Engineer: The target is a bacterial HicB-like antitoxin.
Target sequence: MSPKTLRLGYVSLPFDKIMNMIYWKSDKFWLGRFIEHPDIMTQGETIEELEKNLKDAFEVFLIYSITTR
Starting antibody Fv: VH: EVQLEESGPELVRPGTSVKISCKASGYVFSVSIMGWVKQRPGHGFEWIGDIYPYTGRTTNNEKFRGKAILTADTSSSTAYMQLSSLTSEDSAVYFCARLDYSSHALAYWGQGTSVTVSS VL: DIVLTQAAFSNPVTLGASASISCRSSKSLTSPLGKKLFYWYLQKPGQSPQLLIYQASKRASGAPDRFSGSGSGTDFTLRISRVEAEDVGVYYCAQRGRGSLTFGGGTKLEIK

In silico complex, binder last:
């Protein structure tokens, strides 16, 4: 298993918030999680899709009342 | 391609328990919410609950408290639902379905597991 | 809990004609983020449900473009233009605007 190259990025959220993400390539998917909410993690086929999926995951966790940190 | 393969049909006696499996492929299992839904004739679809395998946290329909327990095994990419104290009311088809974050919907469904509770 | 009400059968339609299926919610469907968490599913005989419409009006991946959704508040409609034989099945509305996912009772599409 190769070492992961961790990258830092940003995700625009509702109400003009910006949140930090840490992300890396894993096999054929990009994986990423919020630094401020490390239990919210998702995937994307591209970095752009990963950013969109993290925003959408944040919204789902907020709406579905699945606890986030 | 996202695929969810559920375990086969179950014919069981009242008062026993059953554990249904849902094996996932084509996506990173641990980071997608998995929902469970019951379908009976005359009662339509009833949402049982969701599990987020990465944290193991669940959101459950209160109606199924004490009836259904949702678990996930990330090493095998398999979600499970255990139904306890089975009665004829539990005879149904049970679906697992992966939540798609962009639509906020259960968008990819397993083939369903038929559970028949008979004396 | 939010109750979604559908008629059990659609008005029968001729192949190639348009059909409409209605769903009424017991409460207005609004989420904190302003999104309408309202869905339409089709279950063809012997198959799993297929997501057709999300956010009341957006077509899901793989849904034919002859399906369209509209509505807001408590009243929602699915329209099917140019009905085909493969459209036979039961159409369910669903919602999750207040945490719990609930489904309508289903409307069976009838072709005359």
């Amino acid at each position: 298993m190769s070492p992961k190259t961790l990258r830092l990025g940003y995700v625009s959220l509702p109400f003009d918030k910006i949140m930090n993400m840490i992300y890396w390539k894993s096999d054929k998917f990009w994986l990423g999680r919020f630094i401020e909410h490390p239990d919210i993690m998702t995937q994307g086929e591209t970095i752009e899709e990963l950013e969109k999926n993290l925003k959408d995951a944040f919204e789902v966790f907020l709406i579905y009342s699945i606890t986030t940190r | 391609e996202v695929q969810l393969e559920e375990s086969g049909p179950e014919l069981v006696r009242p008062g026993t328990s059953v554990k249904i499996s849902c094996k996932a492929s084509g996506y990173v299992f641990s980071v997608s919410i998995m929902g469970w839904v019951k379908q009976r004739p005359g009662h339509g679809f009833e949402w049982i609950g969701d599990i987020y395998p990465y944290t193991g946290r669940t959101t459950n329909n209160e109606k199924f408290r004490g009836k259904a327990i949702l678990t996930a095994d990330t090493s095998s990419s398999t979600a499970y639902m255990q139904l306890s104290s089975l009665t004829s009311e539990d005879s149904a088809v049970y679906f697992c379905a992966r939540l798609d974050y962009s639509s906020h919907a259960l968008a990819y469904w397993g083939q369903g597991t038929s559970v028949t509770v008979s004396s | 809990d939010i109750v979604l009400t559908q008629a059990a059968f659609s008005n029968p339609v001729t192949l190639g004609a348009s059909a409409s299926i209605s769903c009424r919610s017991s409460k207005s469907l609004t989420s904190p983020l302003g999104k309408k968490l309202f869905y339409w599913y089709l279950q063809k005989p012997g198959q799993s449900p297929q997501l057709l419409i999300y956010q009341a009006s957006k077509r899901a991946s793989g849904a034919p473009d002859r399906f369209s959704g509209s509505g807001s508040g408590t009243d929602f409609t699915l329209r099917i233009s140019r009905v085909e034989a493969e459209d036979v099945g039961v159409y369910y509305c669903a919602q999750r605007g207040r945490g719990s996912l609930t489904f309508g009772g289903g409307t069976k599409l009838e072709i005359k």

Analyst: All structures and outcomes here are computed predictions, with no experimental testing behind them.

Engineer: Numbering sequentially along the heavy chain (HC) and light chain (LC), what does HC Y27→V + Y52→M + Y101→S do?

Analyst: Predicted binding is much weaker. In CDR-H2, HC Y52 hydrogen-bonds to the backbone of target M41 and rests against F61, while methionine does neither. In CDR-H3, serine gives up the packing of HC Y101 against the target's helical D56, A57 and V60. Either loss could matter more than the change at HC 27, on the interface's rim.

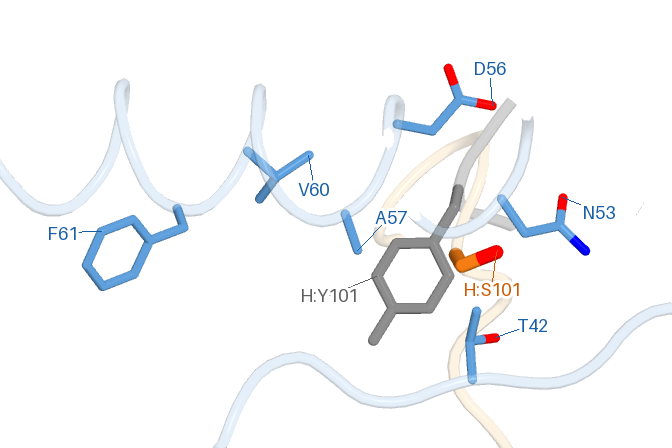
HC Y101→S near target D56, A57 and V60, with the old side chain gray, the new one orange and target residues blue. Here and below, any dashes link polar atoms that lie close in one sampled model; the discussion ignores those that don't recur across predictions.

Engineer: What about LC R96→K, in CDR-L3?

Analyst: It is predicted to be helpful and becomes the baseline. Arginine lies against target Y64, whereas lysine only grazes I66. LC L37 now meets Y64, and HC Y54 gains a hydrogen bond to the target's P38 backbone, though LC L33 loses target L62. The benefit may come from neighbors settling differently.

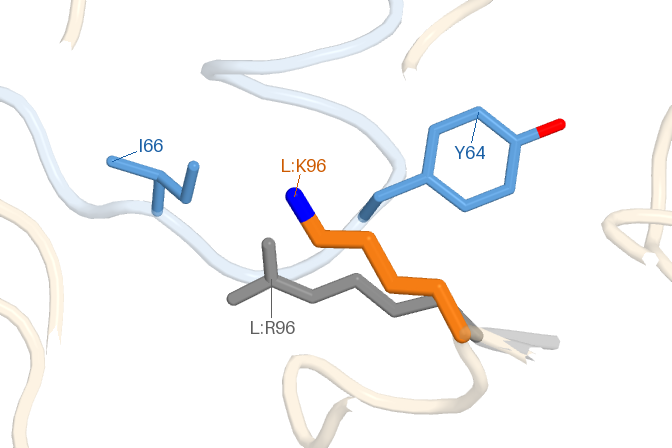
LC R96→K beside target Y64 and I66.

Engineer: How does HC V31→P + Y54→R + LC L33→D fare?

Analyst: It is predicted to diminish binding sharply. In CDR-L1, LC L33 nestles among target P14, F15, E59 and I63; aspartate abandons that packing and sits near the negative E59. Arginine at HC 54 likewise approaches the target's positive R33, and proline at HC 31 loses target Q43. Repulsion and lost packing plausibly add up.

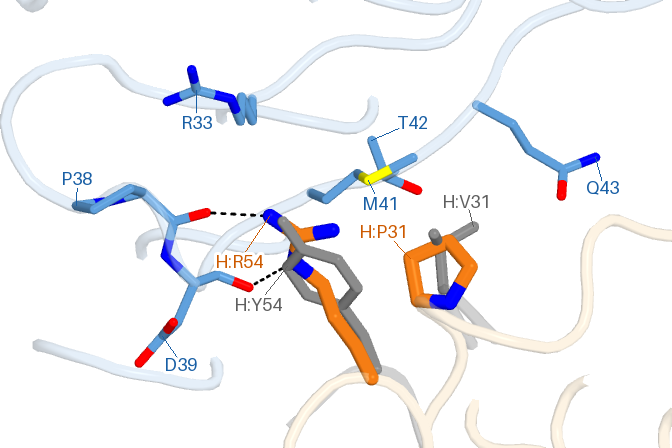
HC Y54→R and V31→P with target R33, P38, D39 and M41 to Q43.

Engineer: And HC Y101→F?

Analyst: Predicted binding is stronger, so it joins the baseline. The ring keeps target D56, A57, V60 and F61 and adds T42. This largely nonpolar patch seems to suit a ring without a hydroxyl.

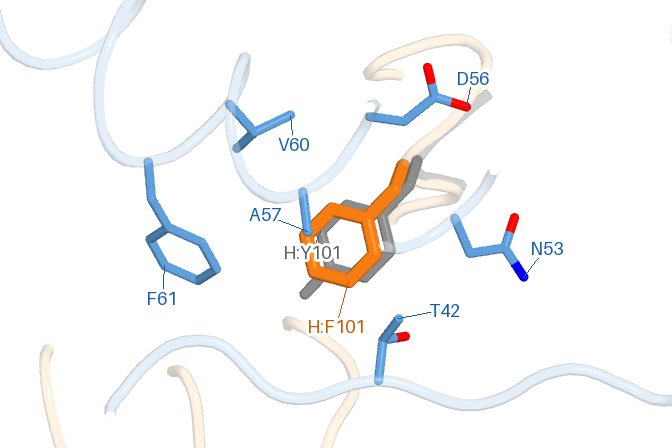
HC Y101→F among target T42, D56, A57, V60 and F61.

Engineer: What does the same substitution do at HC 52, Y52→F?

Analyst: It is predicted to destabilize the complex severely. The ring still meets target F61, but the hydrogen bond to the M41 backbone disappears, and LC S31 loses target Y64. Here the hydroxyl appears to be an anchor.

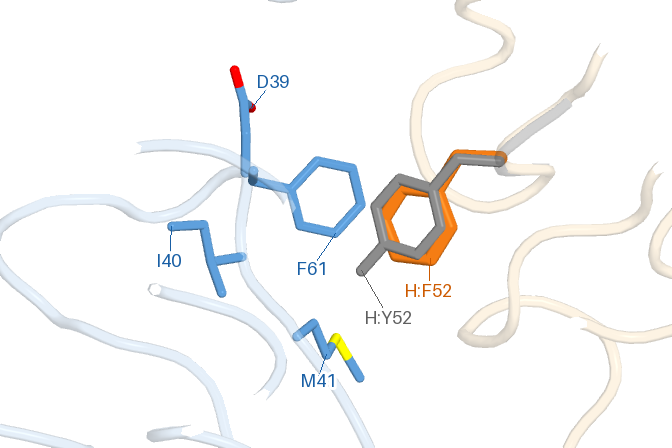
HC Y52→F near target M41 and F61.

Engineer: How about HC Y27→D + I33→L + S102→G?

Analyst: This variant is predicted to be harmful. Leucine in CDR-H1 still contacts target F61, and HC 27 and 102 remain marginal, so the contacts don't explain the drop.

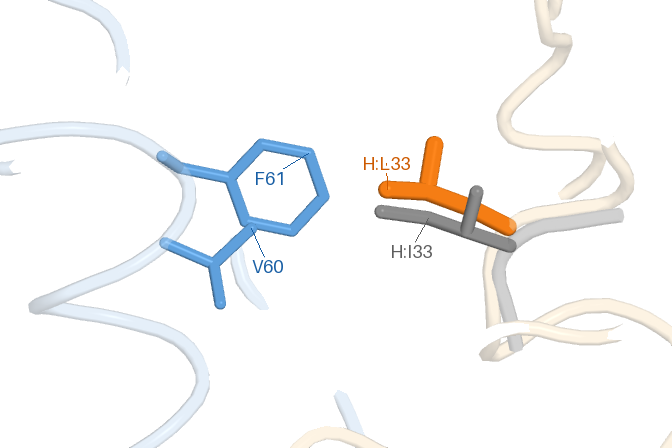
HC I33→L beside target V60 and F61.

Engineer: What happens with HC Y27→R alone?

Analyst: It is predicted to be harmless but no help, and the baseline stays. Arginine lies more closely against target F29 and Q43 than tyrosine does. Elsewhere, HC D50 gains a hydrogen bond to target Y64 while LC S31 and P32 lose that residue, so gains and losses may cancel.

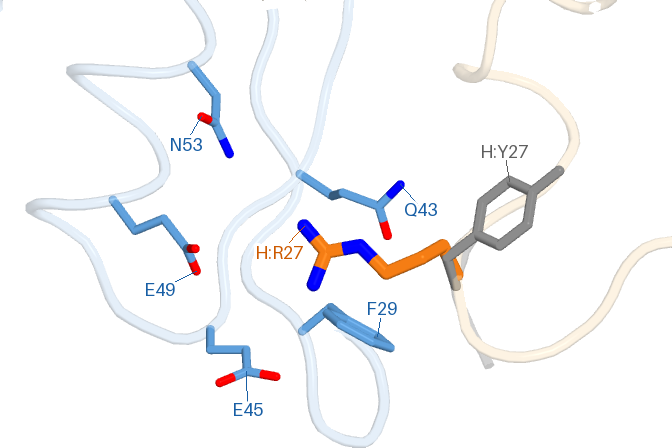
HC Y27→R near target F29 and Q43.

Engineer: And HC V31→L + LC L33→T + L37→F?

Analyst: Predicted binding is far weaker. Threonine at LC 33 hydrogen-bonds to target Y64 but gives up leucine's mostly hydrophobic site, a likely cost. Phenylalanine at LC 37 keeps Y64. HC L31 gains a backbone hydrogen bond to target T42 but loses Q43, and HC V28 slips off target L31.

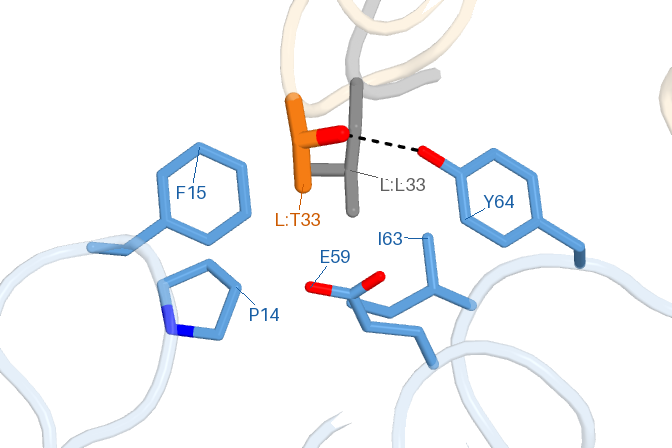
LC L33→T with target P14, F15, E59, I63 and Y64.

Engineer: What does HC Y27→S + Y54→W + R57→Y give?

Analyst: It is predicted to be very harmful. Tryptophan keeps the contacts of HC Y54 with target P38, D39 and M41, HC Y57 reaches target T68, and HC 27 stays peripheral. Farther away, HC H104 and LC S31 lose target Y64. Bulkier CDR-H2 rings may shift the fit, but the cause is unclear.

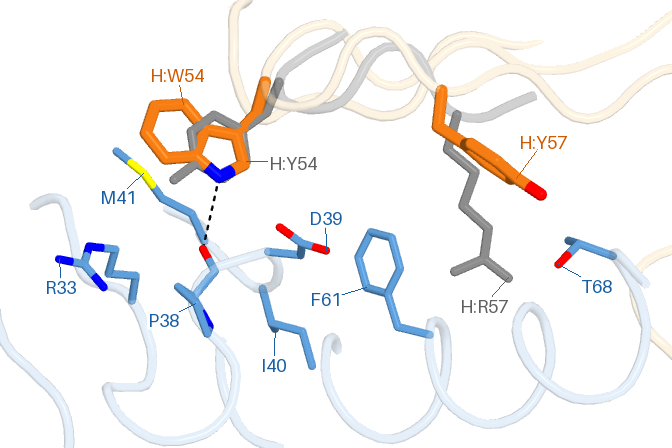
HC Y54→W and R57→Y with target P38, D39, M41 and T68.

Engineer: And HC Y27→I + Y54→R + LC G99→S?

Analyst: It is predicted to diminish binding. HC R54 keeps the hydrogen bond to target P38 but stops packing against D39 and again nears R33. The other substitutions only brush the target, making repulsion a reasonable suspect, though it isn't isolated.

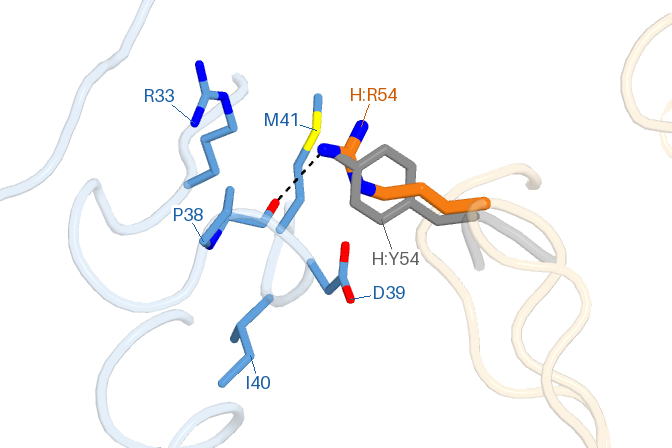
HC Y54→R near target R33, P38, D39 and M41.

Engineer: What about HC Y27→H + V31→M + LC L33→Q?

Analyst: Predicted binding is much weaker. The complex has no reliable modelled arrangement, so the new contacts are unknown. The variant replaces both the valine against target M41 to Q43 and the leucine by P14 and F15, but neither can be singled out.

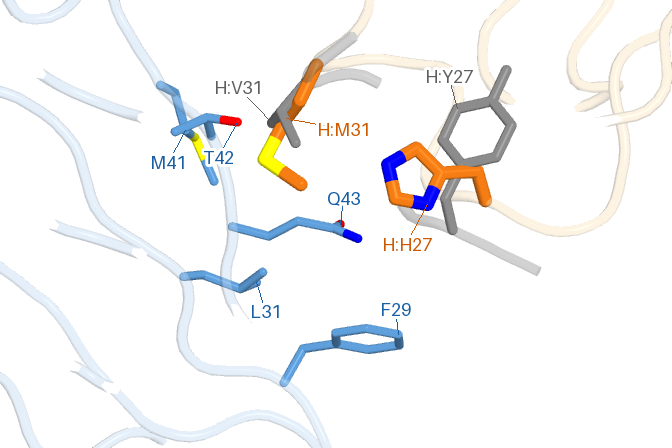
HC V31→M and Y27→H with target F29, L31 and M41 to Q43.

Engineer: How does HC D100→E + A105→T + LC K58→N do?

Analyst: It is predicted to stabilize the complex and becomes the baseline. None of these positions, in CDR-H3 and CDR-L2, steadily touches the target before or after. However, HC H104 gains hydrogen bonds to target D56 and E59. The substitutions may reposition CDR-H3, though their individual roles are unknown.

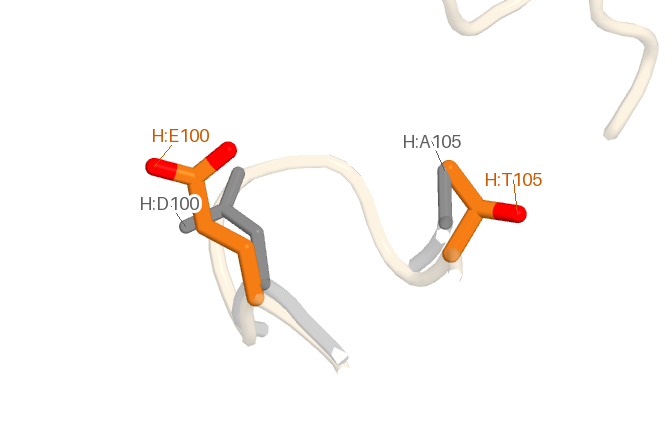
HC D100→E and A105→T, with no target residue close enough to draw.

Engineer: And HC T55→W, in CDR-H2?

Analyst: Predicted binding is weaker. Like threonine, tryptophan contacts target D39. It adds a hydrogen bond to that residue's backbone, and HC R57 gains a salt bridge there. But HC Y54 loses its hold on target P38 and D39, and HC H104 its hydrogen bond to D56. The large ring may displace useful neighbors.

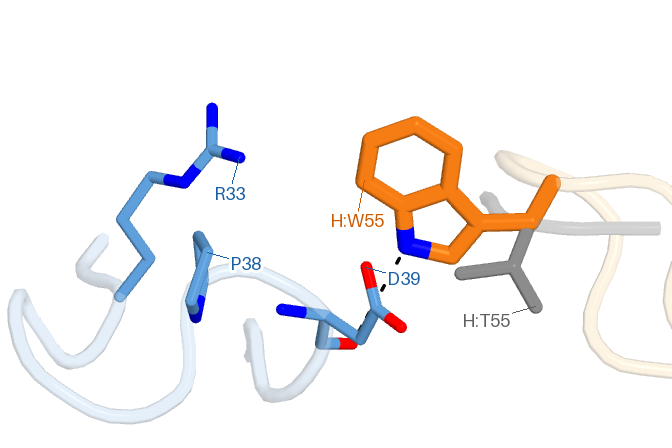
HC T55→W near target R33, P38 and D39.

Engineer: What comes of HC V28→L + T55→Y + LC S31→L?

Analyst: It is predicted to destabilize the complex greatly, with no dependable placement to read contacts from. In the baseline, HC V28 fits against target F29, L31 and Q43, HC T55 against D39, and LC S31 against Y64. Every replacement is larger, so crowding is possible.

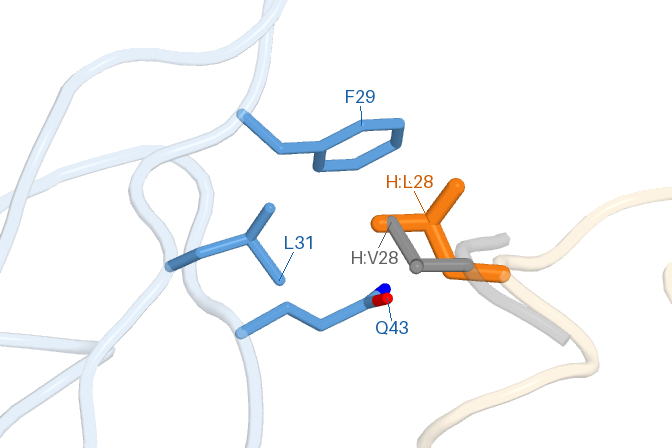
HC V28→L by target F29, L31 and Q43.

Engineer: And HC V31→Y, in CDR-H1?

Analyst: It is predicted to be harmful. Tyrosine keeps target M41 and T42 and reaches L31, which HC V28 then loses. HC H104's hydrogen bond and LC K35's salt bridge to target D56 also go. The extra bulk seems to disturb the wider fit.

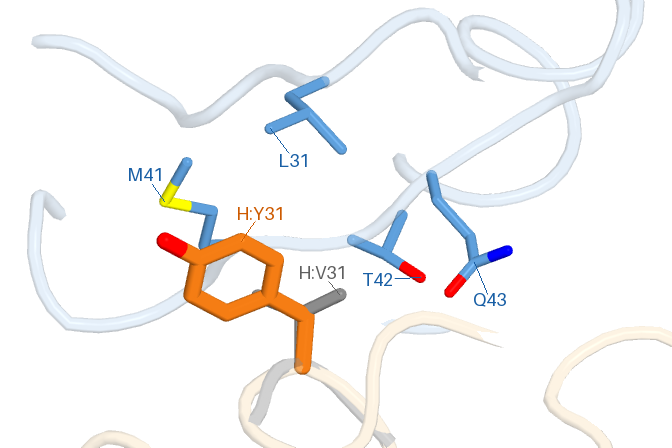
HC V31→Y against target L31, M41, T42 and Q43.

Engineer: Which design comes out best overall?

Analyst: The one carrying HC D100→E + Y101→F + A105→T + LC K58→N + R96→K. Its predicted binding is much stronger than the starting design's, and its interface is confidently modelled.
Final sequence: VH: EVQLEESGPELVRPGTSVKISCKASGYVFSVSIMGWVKQRPGHGFEWIGDIYPYTGRTTNNEKFRGKAILTADTSSSTAYMQLSSLTSEDSAVYFCARLEFSSHTLAYWGQGTSVTVSS VL: DIVLTQAAFSNPVTLGASASISCRSSKSLTSPLGKKLFYWYLQKPGQSPQLLIYQASNRASGAPDRFSGSGSGTDFTLRISRVEAEDVGVYYCAQKGRGSLTFGGGTKLEIK

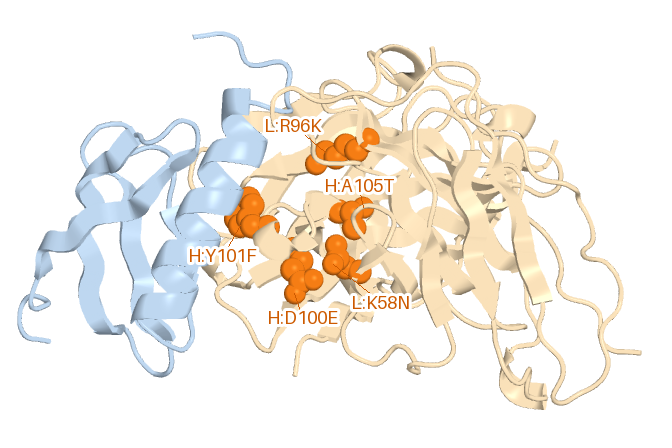
The final complex, with the target pale blue, the binder pale orange and side chains that differ from the start as orange spheres.

Engineer: What does this target want from a binder?

Analyst: The predictions favor phenylalanine at HC 101 against the target's helix around A57 and V60, and tyrosine at HC 52, whose hydroxyl reaches the M41 backbone. They favor compact residues along the target's strands and D39 loop, namely HC V28, V31 and T55, with HC Y54 beside P38. Target D56 and E59 suit hydrogen bonds from HC H104 and salt bridges from LC K35. Leucine at LC 33 covers the P14, F15 and I63 patch, and lysine is preferred to arginine at LC 96.

The predictions disfavor extra bulk at HC 31 or 55 and losing the HC 52 hydroxyl. Less certainly, since these changes only appear in combinations, they also disfavor a positive charge near target R33 and polar or acidic residues at LC 33.